# Mutating a minibinder against a Nostoc 4-Cys prefix domain-containing protein

The target is a 4-Cys prefix domain-containing protein from an unclassified Nostoc.

Target sequence, possibly a single domain: MTYCINPHCPKPVDPANVNNPICRNCGSEILLQGRYRVIKQLGQGGFGNTFEVDECGKTKVLKVLTEKNPKAIELFQQEAKVLSQLNSVGIPKVEPDGYFTVLPKNSSVPLHCLAMEKIEGVNKA

Starting binder sequence: HMSVKEKFDKAYDEMSDDQKERVDKLLEAAGDDADDDFTLILIGGFVYDTMKANGVPMPENPFQ

A model of the two together, with the target as the first chain:
Amino acid sequence: MTYCINPHCPKPVDPANVNNPICRNCGSEILLQGRYRVIKQLGQGGFGNTFEVDECGKTKVLKVLTEKNPKAIELFQQEAKVLSQLNSVGIPKVEPDGYFTVLPKNSSVPLHCLAMEKIEGVNKA
Amino acid sequence: HMSVKEKFDKAYDEMSDDQKERVDKLLEAAGDDADDDFTLILIGGFVYDTMKANGVPMPENPFQ
């Protein structure tokens, strides 16, 4: 189970990528920052996508901003800062180095990424 | 049909105190742009996206 986060990847879900740090279809990173293996897509919105990632056996959520507007990028960076400052049960924790950029293969436009705690939601039947 | 501002204010009023603090800090960071529809949609989307990603049952994001 693996997912290539490059929005221009022709085959983002490919079993051949399971043990590769690099996507065999587009050449972009699968193992982000050498630490986050992208497992599956959790959601898709107007401004970005969310993914489940594995960091050394720990499950996390990765937000990837797809909006290119500089205002959106600035506020996404501020979101990362805000989440790192808050300490509340309902707010996913973000480490100080949880924000990063990834440059897809053959692209000059970086993807803005935010790794955060996966809060196991209220498990009520 | 509600305006973007009206949708945002309604969603804000229903947020927990912790989520309101998160949103307030983002609005402060937006500065003079805090009343701009794009800004409100973006901030609202950030909150909804993280709740949905963590398995909170949510209606579809009203801003998108």

All structures and effects on binding described here are computed predictions, not measurements.

## Helix 3 and the target loop around I119

Round 1 introduces G45S+N54Q into binder helix 3, where G45 has no stable target contact and N54 rests against target I119 and hydrogen-bonds to its backbone. The pair is predicted to strengthen binding and becomes part of the parent sequence. S45 meets target F47, while Q54 lies against target K118 and I119 and bonds to the backbones of E117 and I119. The longer amide probably reaches more of this loop, although either mutation could supply the gain.

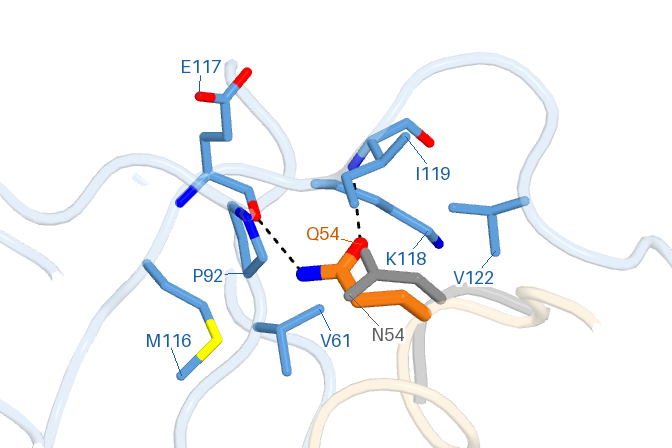
N54Q, with the old side chain in gray, the new one in orange and target residues, including E117, K118 and I119, in blue. Throughout, dashed lines are the polar contacts of just the one model drawn; the text goes by what most predictions agree on, which may be fewer bonds.

Round 2 tests Q54L+G55T, replacing that amide and a loop glycine with no lasting target contact. The change is predicted to be harmless but brings no gain, so it is not kept. L54 gives up the backbone bonds and contacts target V61, P92, K118 and I119, while T55 hydrogen-bonds to target N123. These interactions may offset the lost bonds.

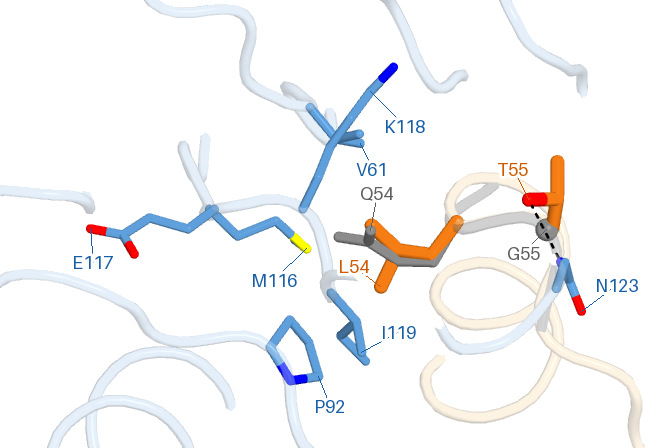
Q54L+G55T with target V61, P92, K118, I119 and N123.

Round 3, V23A+Q54N, shortens a valine outside the interface and the glutamine bonded to target E117 and I119. The predicted effect is negative, and the parent sequence stands. N54 retains only the interactions with I119, and A23 stays clear of the target. Together with round 1, this suggests that asparagine engages too little of the loop, though V23A could also disturb the binder's own packing.

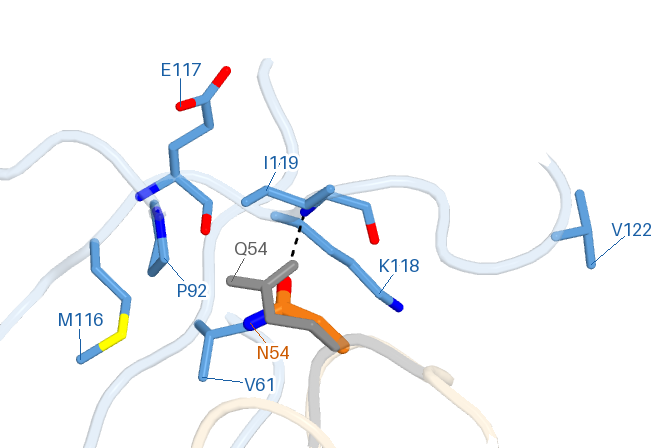
Q54N beside target E117, K118 and I119.

## Helix 2 and positions outside the interface

Round 4 makes R22Y in helix 2. Binder R22 forms a salt bridge with target E79 and touches L83 and L86, but it also lies near the positive charge of target K63. The mutation is predicted to strengthen binding greatly and is carried forward. Y22 hydrogen-bonds to E79 and nestles against target E79, L83, L86 and I91. A neutral ring probably suits this largely hydrophobic patch better and relieves repulsion from K63.

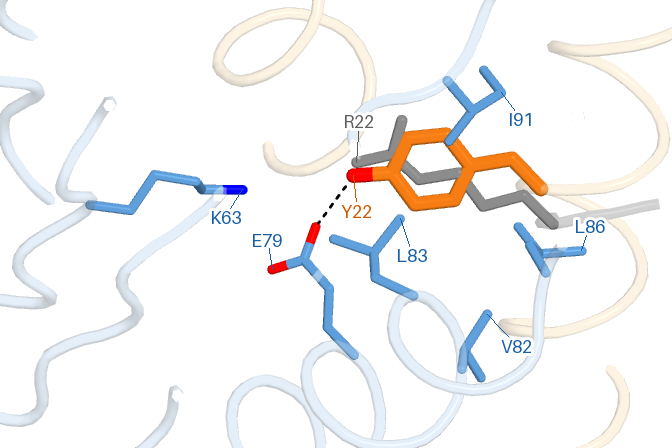
R22Y among target K63, E79, L83, L86 and I91.

Round 5 applies D32E to a binder loop residue with no persistent target contact. The predicted effect is neutral, and the mutation is dropped. E32 finds no partner either, so lengthening this acidic side chain appears to matter little.

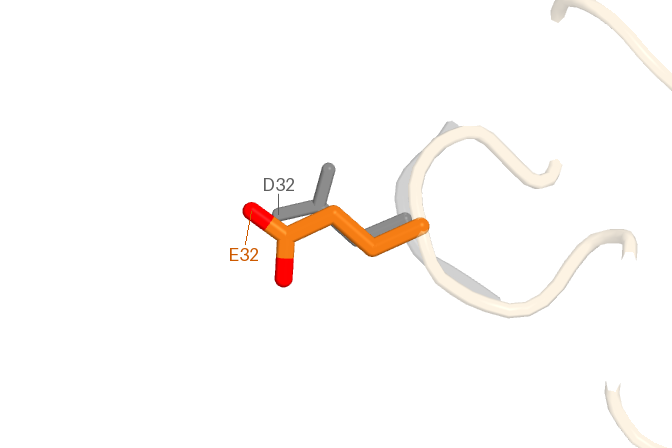
D32E, with no target residue near enough to draw.

Round 6 combines Y22E+V56I, replacing the ring beside target E79 and a valine that only grazes target V122. The pair is predicted to be harmful and is rejected. I56 settles against V122, but E22 keeps only the packing with target L83 and brings a negative charge close to E79. Lost packing and charge repulsion at position 22 are the likely causes.

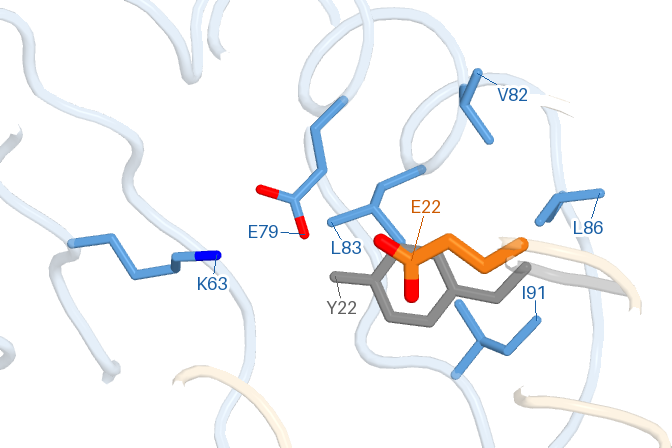
Y22E with target E79, L83, L86 and I91.

Round 7 tests H1G+A11Q at the binder's N-terminus and in helix 1, where neither residue holds a target contact. The predicted effect is positive, and both mutations join the parent sequence. Neither new residue engages the target, so the contacts do not explain the gain or show which mutation matters.

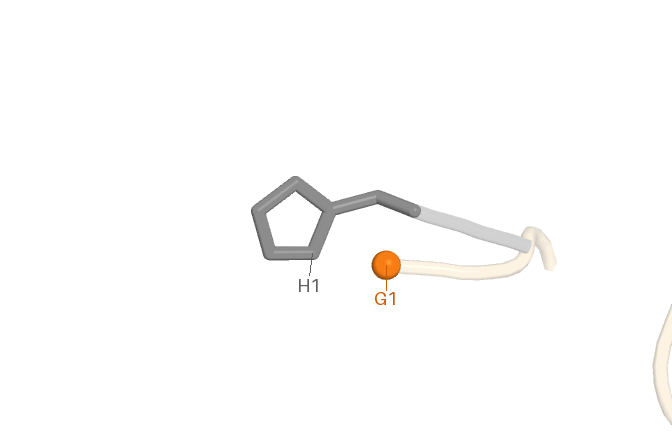
H1G, with no target residue within drawing range.

## Helix 3 and the target surface around F47 and F76

Round 8 introduces I41V+F46Y. Binder I41 touches target F47, while F46 lies against target L65, L75, F76 and E79 and bonds through its backbone to K63. Predicted binding is essentially unchanged, and the parent sequence is retained. V41 still reaches F47, and Y46 preserves the ring's contacts while adding F47 and a hydrogen bond to the backbone of target A72. The conserved packing probably explains the tolerance.

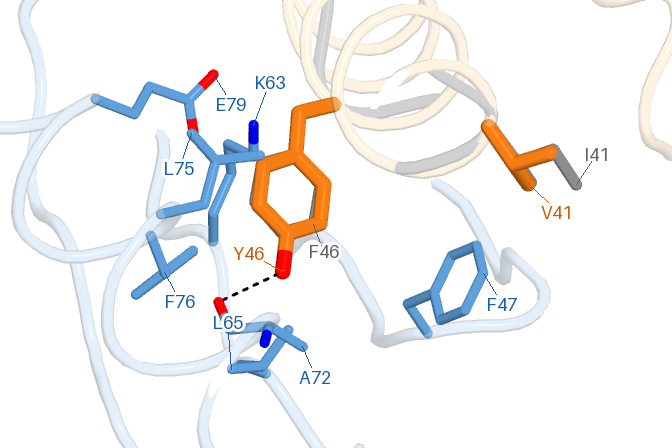
I41V+F46Y with target F47, L65, A72, L75 and F76.

Round 9, F46Y+T50I, repeats the ring substitution and replaces binder T50, which hydrogen-bonds to target K63 and touches P92 and M116. This pair is predicted to be harmless too, and is not adopted. Y46 behaves as before, while I50 keeps P92 and M116 and exchanges the K63 bond for packing. The new tyrosine bond may only repay the cost of removing water from its hydroxyl.

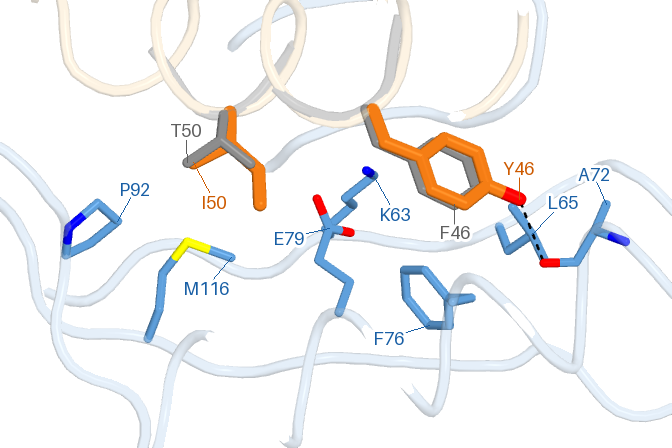
F46Y+T50I with target K63, A72, F76, P92 and M116.

## The helix 2 face and the interface rim

Round 10 tests D18W+V56I. Binder D18 touches target S88 and I91 and bonds to the G90 backbone, and V56 now rests on target V122. The predicted effect is neutral, so neither mutation is kept. W18 lies against G90 and I91, and I56 shifts to target K124. The larger side chains seem to trade existing contacts for others of similar value.

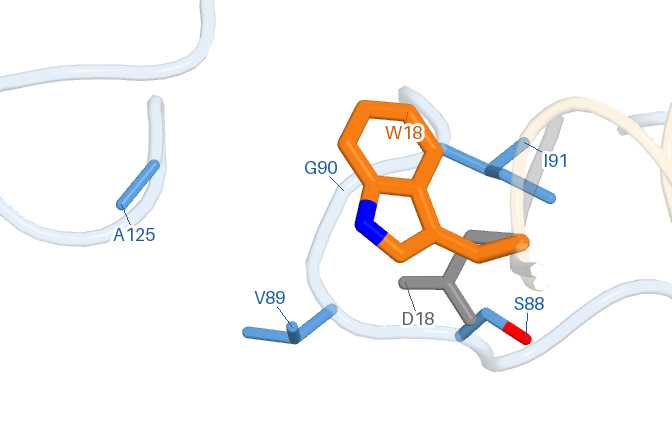
D18W near target S88, G90 and I91.

Round 11 makes Y22F, removing the hydroxyl that bonds to target E79. The mutation is predicted to be harmless, and the parent sequence keeps tyrosine. F22 contacts target E79, V82, L83, L86 and I91, while binder T50 picks up a hydrogen bond to E79. This points to the ring, more than its hydroxyl, as the source of the gain in round 4.

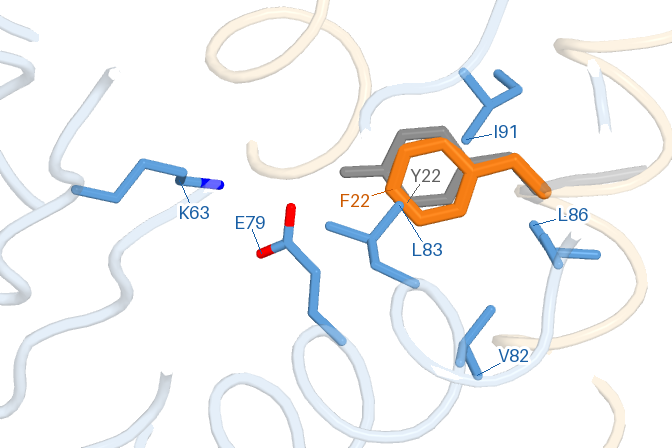
Y22F among target E79, V82, L83, L86 and I91.

Round 12, D36S+V56I, changes a loop aspartate that forms a salt bridge with target K71, along with the valine on target V122. Binding is predicted to stay about level, and the pair is set aside. S36 has no stable target contact, and I56 again moves to target K124. Binder D33 takes over the K71 salt bridge, which may cushion the loss.

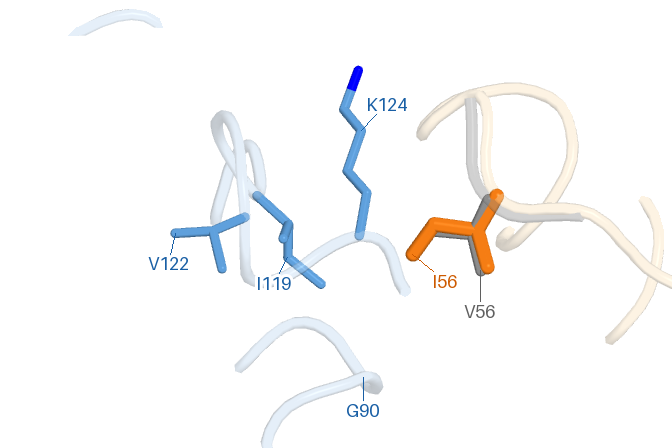
V56I with target I119, V122 and K124.

Round 13 introduces K25R at a helix 2 lysine that leans on target V82. The predicted effect is neutral, and lysine stays. R25 keeps that contact and adds a hydrogen bond to target Q85, which may be worth little in competition with water.

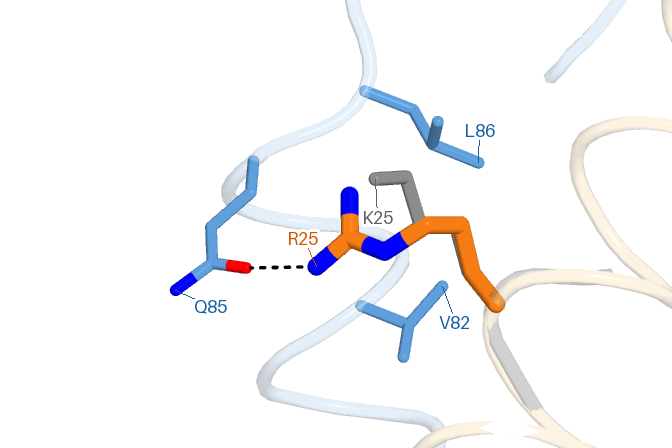
K25R beside target V82, Q85 and L86.

Round 14 tests D18E+V47Y, altering the aspartate at target S88, G90 and I91 and a valine that only brushes target E79. The pair is predicted to be harmless and is not carried forward. E18 retains only S88, and binder Y47 makes no lasting target contact. As in round 10, the bond to G90 appears dispensable.

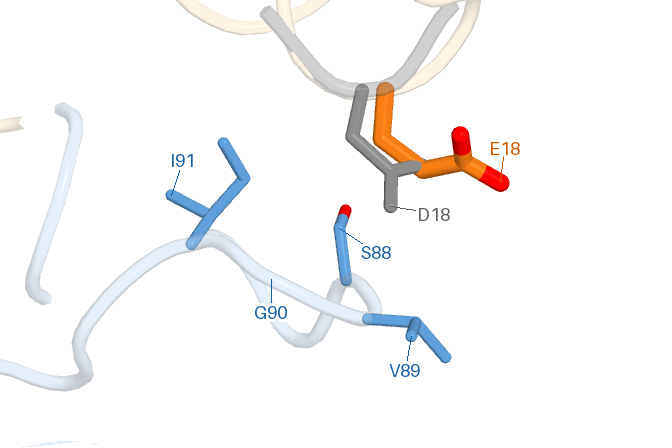
D18E near target S88, G90 and I91.

Round 15 makes S45D at the binder serine touching target F47. Predicted binding hardly changes, and the parent sequence keeps serine. D45 touches the same ring, suggesting that either small polar side chain can serve here.

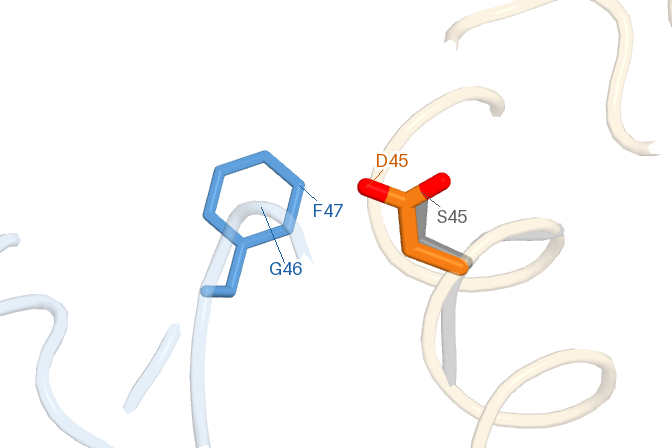
S45D beside target G46 and F47.

Round 16 combines L26E+V56P. Binder L26 lies against target E79 and V82, and V56 against target V122. The pair is predicted to weaken binding and is discarded. E26 keeps its packing partners and hydrogen-bonds to target Q78, but places a negative charge near E79. P56 loses V122, and the salt bridge between binder D36 and target K71 gives way to one from D33. Repulsion from E79 would echo round 6, although the proline may also contribute.

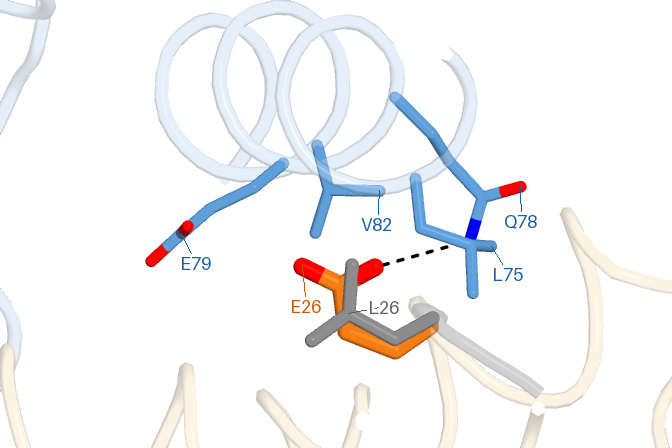
L26E with target L75, Q78, E79 and V82.

## The interface as a whole

The best design carries H1G+A11Q+R22Y+G45S+N54Q. It is predicted to bind far better than the starting design, and its interface is modelled with confidence.

Final binder sequence: GMSVKEKFDKQYDEMSDDQKEYVDKLLEAAGDDADDDFTLILIGSFVYDTMKAQGVPMPENPFQ

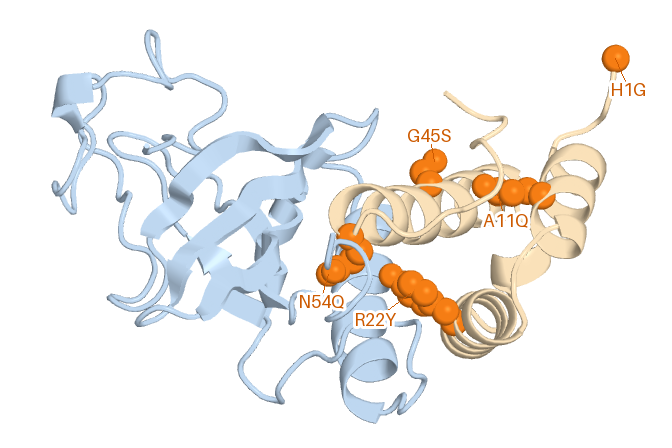
The final complex, with the target in pale blue, the binder in pale orange and side chains that differ from the start as orange spheres.

The predictions most clearly favor an aromatic ring, tyrosine or phenylalanine, at binder position 22, facing target E79, L83, L86 and I91. At position 54 they favor glutamine bonded to the backbone of target E117 and I119, with leucine a possible alternative, although this evidence comes from paired mutations.

Binder F38, I41, L42, I43 and F46 form a hydrophobic face over target F47, L65, A72, L75 and F76, while binder T50 and M51 cover target I91, P92 and M116. The substitutions tried here are tolerated, but they all preserve the packing, so its importance is inferred from the structure. A small polar residue fits at binder position 45, and positions 18, 25 and 36 accept changes without predicted gain.

The predictions argue against acidic side chains at binder positions 22 and 26 beside target E79, asparagine at 54 and possibly proline at 56, though none is tested alone. Overall, they favor neutral, well-packed side chains around target E79 and give little reward for extra hydrogen bonds from binder positions 25 and 46.